Shaping a minibinder against a ribosomal protein acetyltransferase

An arginine on a strand near the target's N terminus offers a binder two things at once: a backbone edge to pair with and a positive charge. The target is the 30S ribosomal protein S5 alanine N-acetyltransferase from Eubacteriaceae, or possibly one domain of it.

Target sequence: MTVVRGGLRVILETNRLVLKSPHPKLAGKVLDFYKNNSDFLNKWEPERCEEFYTLKYHYFDLKEQLKRFHSDNEYRFWIMKKDTAYLIGSVSLSCIIRGNFNSCFMSYKIDKKEANKGYITEAGERVLNFGFKTAKLHRVEINVGKENNASVRVAEKLGFLKEGLSPKYLKINGKWMDHLRYAKLNGED

Starting 64-residue minibinder: MIELLVEDDDGREYIATYRDGKLYQRLRDDPSSEVRVYLPKPLPKHSPEFIRAILRFKPDATDN

Modelled complex:
């Protein structure tokens, strides 16, 4: 058997999903995801420039995502359905700070046509398991736009507890928007 | 025990396992292929080094 050297990428699995760490080969699928969902996502995410909607942009951005994965700066997983291999979203653990903080942020997004089918909760549970059991994080936060009821329901289903309001947390479409802060702690701590 | 499914550039899948302070790797579809991966230093308590070791271990790190 040949020992594999460098370049390995994590895969997480659930009953219905395969969650893949970043790879430049995903560029076409990621581009299609954003093109097909831009109006849906732009309600809650900062505006994207025209360069964002190119294959070249995502090819290089996926390389940077993989570098962040390998350096413990961000663990982003792209969500694919097992039956079709169709890319339907992502879940990430980002802004990881170690030491006595040992915490990160979680974010998630889903294809409009695949919303409300339990996929983000299913993927989120698996990524939380990775974050707590494998990456040994202590605390994960989600900051959800105050009026984003779908994302609030996901945070609640994942067992996050509401900690409060974060006024003017993120600038979206030129305006600083209030967010709700949710957190979950590692049950082993 | 920590277990991770990983893949290489050719799409070949492996199971990496950390148990009893030791790191192992095998082909996903061949349990008899398991070998120990020797690390230059013990893994620290905080698992980012475990993930990094799996993803970037030395080219000649094979069992002894």

The binder's first strand pairs with that arginine, target R9, and with target I11, while its helix lies against a patch including target Y75, F130 and T134. All structures and effects here are computed, and none has been confirmed by experiment. Each variant is built on the reference, the best design so far, and its swaps are kept only if it does better.

L4R/E7V changes the first strand, where L4 rests on target V10, F130 and T134, and E7 pairs with the backbone of target R9. Versus the reference, this variant is predicted to be a far weaker binder. It finds no reliable placement, perhaps because arginine brings charge into a greasy patch, though either swap could be responsible.

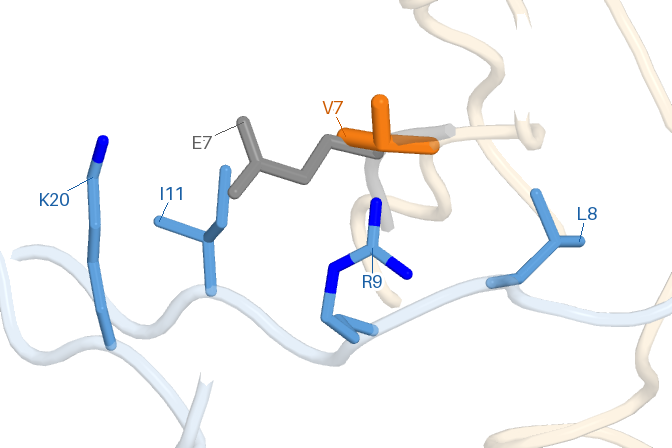
E7V laid onto the earlier pose, with the old side chain gray, the new one orange, and target L8, R9, I11 and K20 blue. Throughout, dashed lines are the polar contacts of just the one model drawn; only those that persist from model to model count as bonds in the text.

In L5F/R28K, the strand's L5 starts against target I11 and E13, and the loop's R28 forms a salt bridge with that same glutamate. The computed effect on binding is negative. Both replacements keep those contacts, so the cause is unclear, although binder V6 slips off target V10.

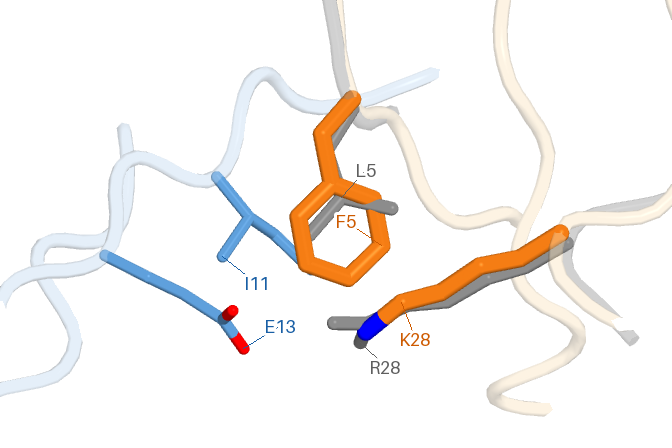
L5F/R28K beside target I11 and E13.

L5I/L55R alters the same strand leucine and the helix's L55, which touches target L8, R9, F69 and H70. Judged against the reference, the pair confers diminished predicted binding. I5 preserves the strand contacts, but R55 only grazes target G7 and L8, making lost helix packing the likelier cause.

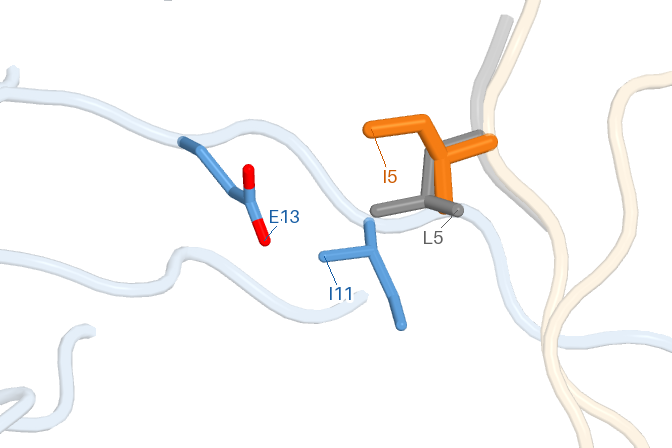
L5I beside target I11 and E13.

V35W/P48H replaces a loop valine with no lasting target contact and a helix proline lying on target D72 and R98. The modelled result is an improvement, and this becomes the reference. W35 also has no steady partner, while H48 meets target R98, A135 and K136. The histidine's longer reach may help, but the two swaps are not tested apart.

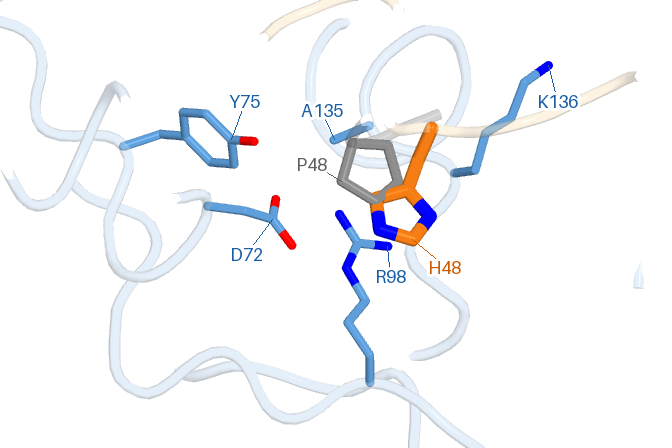
P48H among target D72, Y75, R98, A135 and K136.

D8W/F57Y takes out the strand's D8, whose backbone hydrogen-bonds to target R9, and the loop's F57, which brushes target L8. Predicted affinity worsens sharply. W8 leans on target L8, Y57 holds no contact, and binder D9 loses its salt bridge to target R9. The bulky indole may disturb the end of the strand.

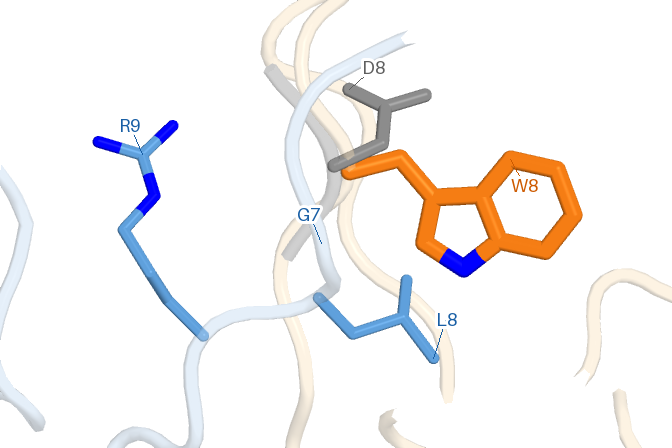
D8W near target G7, L8 and R9.

When it comes to P44E, at a helix position with no regular partner, modelled binding gets better, and the swap is kept. E44 settles against target L8 and the binder shifts, so that its D9 touches target R5 and hydrogen-bonds to the backbone of target G6 and G7. With no new salt bridge from E44, the gain may reflect release of proline's backbone constraint more than added charge.

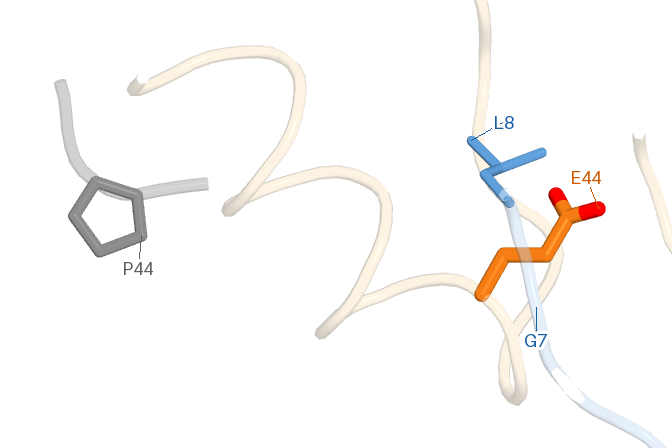
P44E near target G7 and L8, with the old binder laid onto the new pose.

I2Q/I54T makes two positions polar: I2 in the opening loop, on target T134, and I54 in the helix, on target F130 and T134. This variant is expected to bind much more weakly than the reference. Q2 only skims the surface, and in a shifted pose both T54 and binder L4 lose target F130. A small hydrophobic cluster seems to come apart.

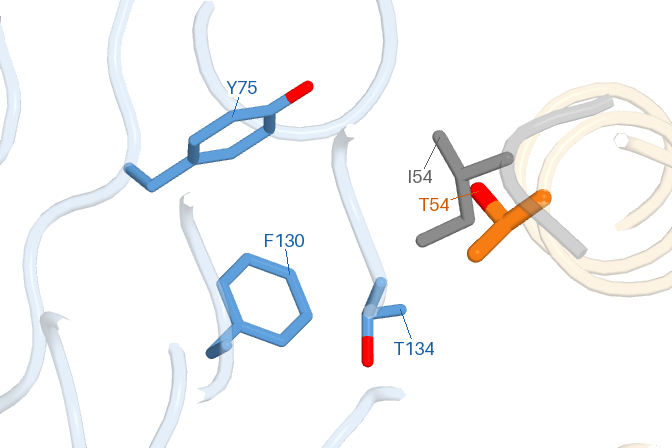
I54T beside target Y75, F130 and T134.

S47D changes a helix serine tucked against target G7, L8 and H70 and hydrogen-bonded to that leucine's backbone. The predicted effect is strongly negative. D47 has no steady contact, and the binder moves, taking its L4 off target V10 and F130. Aspartate is probably too large and too charged here, and it cannot donate a hydrogen bond as a hydroxyl can.

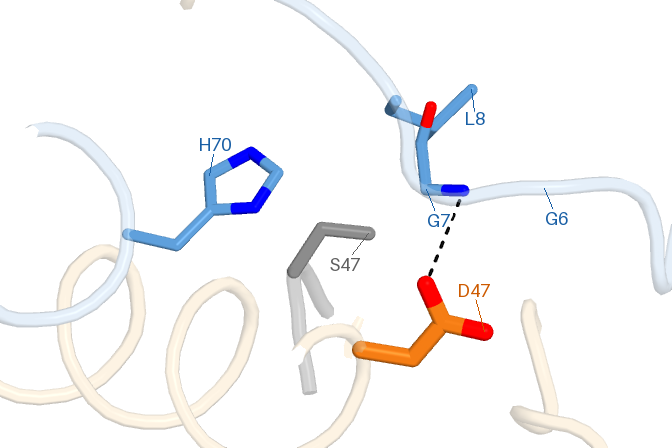
S47D with target G6, G7, L8 and H70.

L4F/V6A enlarges the strand residue resting on target V10 and F130 and trims one in light contact with target R9. Against the reference, it confers greatly diminished binding in the prediction. No dependable pose emerges to explain why, though the ring may overfill the space that leucine occupies.

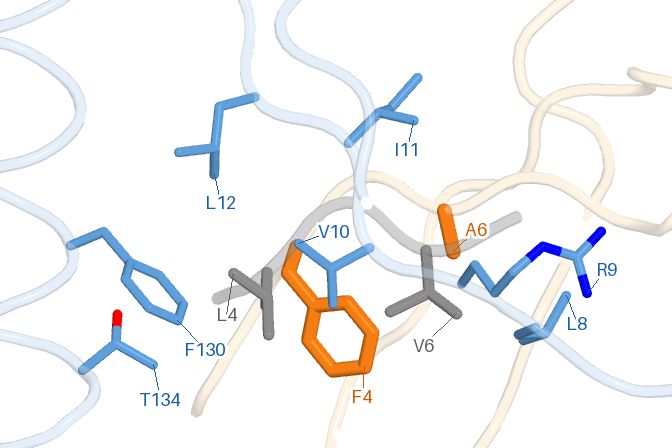
L4F/V6A with target L8 through L12, F130 and T134.

L5V/F50L shortens L5, paired with target I11, and the helix's F50, which by now sits among target F69, H70, D72 and Y75. The computed result is a large regression. The binder docks differently, with V5 pairing to target R9 and L50 touching target L8. Losing the ring from that largely aromatic patch may let the whole interface slide.

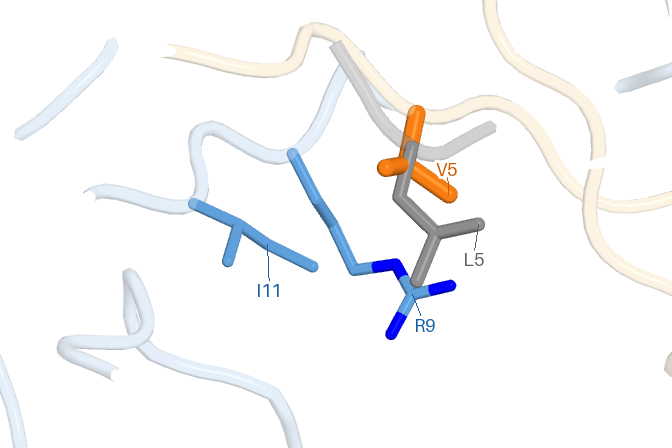
L5V beside target R9 and I11, with the old binder laid onto the new pose.

S47D/D63S again replaces the serine nestled against target G7, L8 and H70, along with a tail aspartate that has no stable contact. Expected affinity falls steeply. This time D47 hydrogen-bonds to target H70, but the bond to target L8 is missing and the pose shifts. Since S47D alone is also very costly, it probably accounts for the loss.

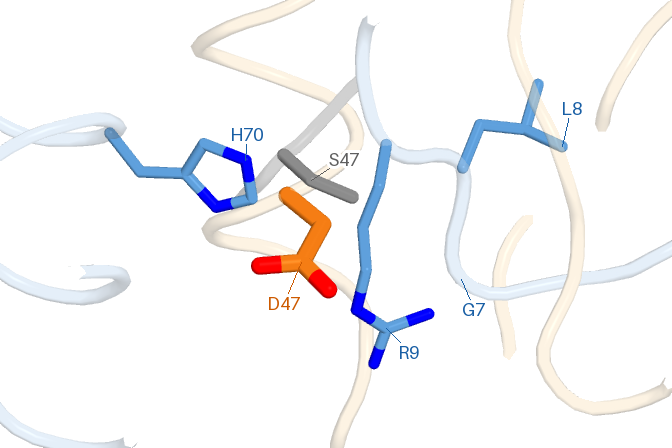
S47D with target G7, L8, R9 and H70.

E7L/E44I removes two glutamates: E7 holds target R9 by both backbone pairing and a salt bridge, and E44 lies on target L8. Here predicted binding gets much worse. The binder has no convincing placement; losing charge complementarity with the arginine is one possible reason.

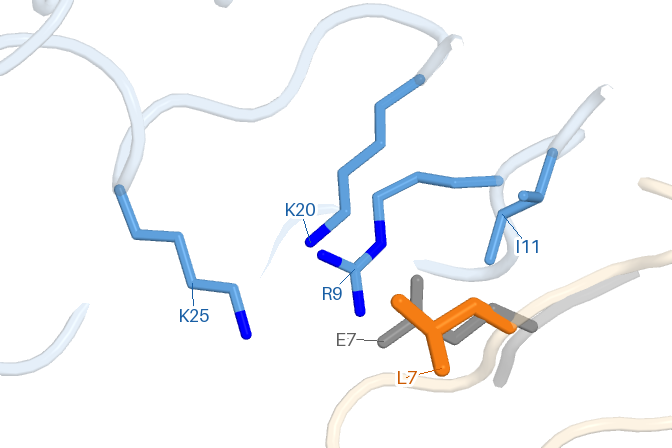
E7L among target R9, I11, K20 and K25.

E44P/H46F restores proline where E44 touches target L8 and replaces a helix histidine bonded to the backbone of target H70. Versus the reference, this is the weaker binder as modelled. Neither new residue keeps a contact, and binder D9 leaves target R5, G6 and G7. That undoes the contacts gained with P44E, suggesting that position 44 helps set the pose.

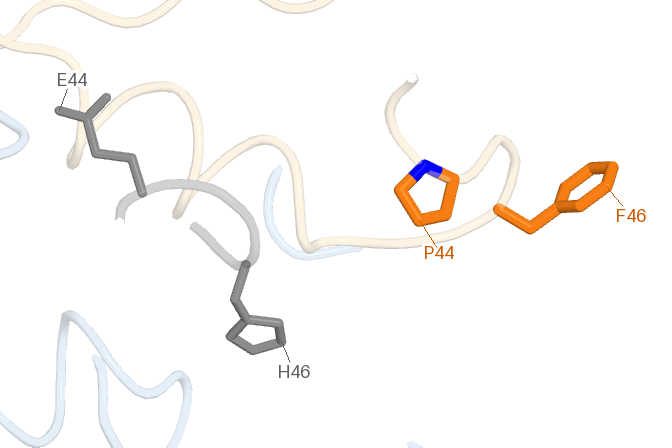
E44P/H46F, with the old binder laid onto the new pose and no target residue near enough to draw.

D8S/I54D changes the strand residue whose backbone bonds to target R9 and the isoleucine covering target F130 and T134. The effect on computed binding is severely negative. There is no trustworthy pose to inspect, but a carboxylate against phenylalanine would shed water with little in return.

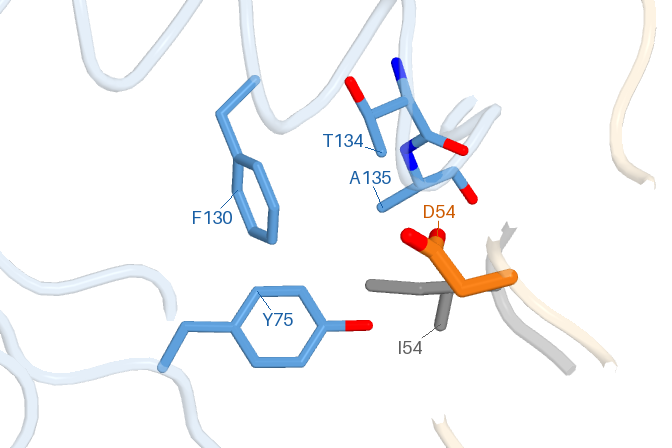
I54D laid onto the earlier pose, with target Y75, F130, T134 and A135.

In V6T/R28V, the old strand valine just reaches target R9, and the old loop arginine bridges to target E13. Judged against the reference, predicted binding is much diminished. T6 lies against target R9, but the bridge is gone, and the binder's own E13 now approaches target E13. The arginine may have been offsetting repulsion between these acids.

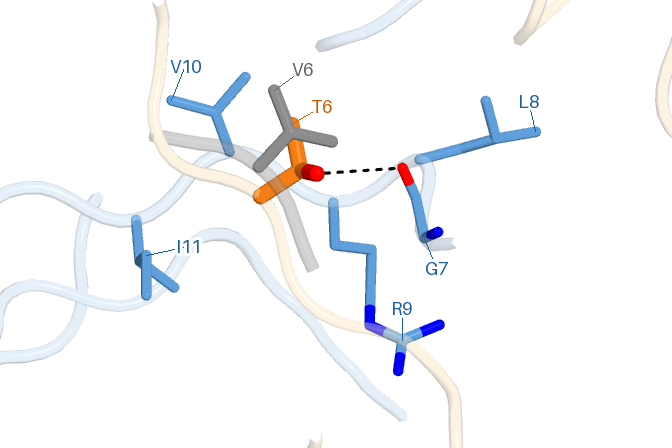
V6T alongside target G7 through I11.

Y38F/L43S involves a loop tyrosine on target L8 and a helix leucine on target R5. The prediction is an improvement on the reference, and both swaps carry forward. F38 and S43 keep the same partners, while binder E44, I51 and P59 add contacts with target G7, L8 and K136, respectively. Trimming one or both side chains may let the binder sit closer.

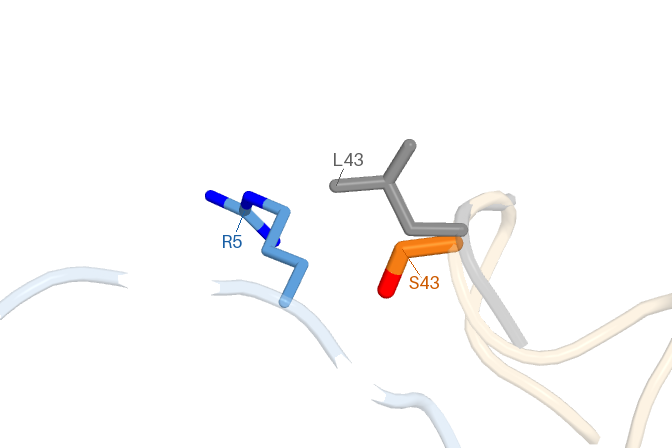
L43S beside target R5.

S43I replaces that new serine against target R5. Modelled affinity worsens greatly. I43 loses the contact, the pose shifts, binder E7 gives up its salt bridge to target R9, and binder D9 leaves target R5 and G6. Since leucine could make the contact, isoleucine's branching next to the backbone is a likelier problem than size alone.

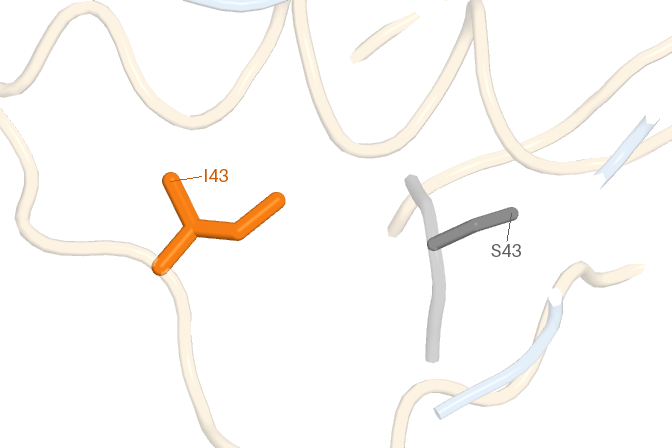
S43I, with the old binder laid onto the new pose and no target residue near enough to draw.

The best design overall carries V35W/Y38F/L43S/P44E/P48H. Its interface is confidently modelled, and it is predicted to bind far better than the start.

Final sequence: MIELLVEDDDGREYIATYRDGKLYQRLRDDPSSEWRVFLPKPSEKHSHEFIRAILRFKPDATDN

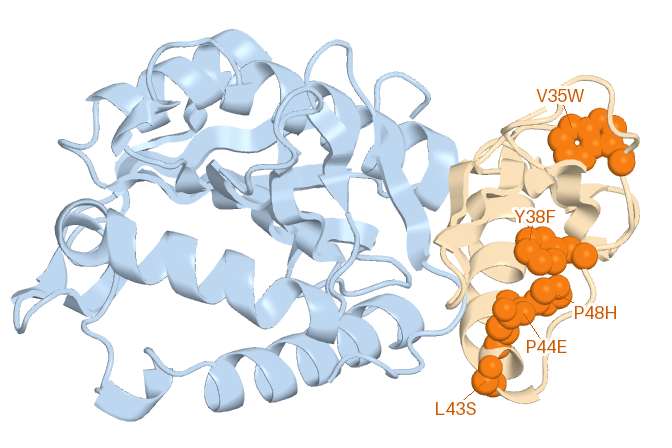
The final complex, with the target pale blue, the binder pale orange and side chains that differ from the start as orange spheres.

For this target, the predictions favor a strand paired through binder positions 5 and 7 to target I11 and R9, with complementary charges around it: binder E7 and D9 for target R9, and binder R28 for target E13. They favor aliphatic side chains at binder positions 4 and 54 against target F130, and an aromatic ring at 50 beside target F69 and Y75, though this evidence comes from paired swaps.

The clearest preferences lie where the binder's helix meets the target loop from R5 to L8: serine over isoleucine at 43, glutamate over proline at 44, and serine over aspartate at 47. Alongside these, binder D9 reaches that loop's backbone. The predictions argue against crowding this junction, putting polar or charged groups into the hydrophobic cluster, or stripping away the salt bridges that flank the paired strand.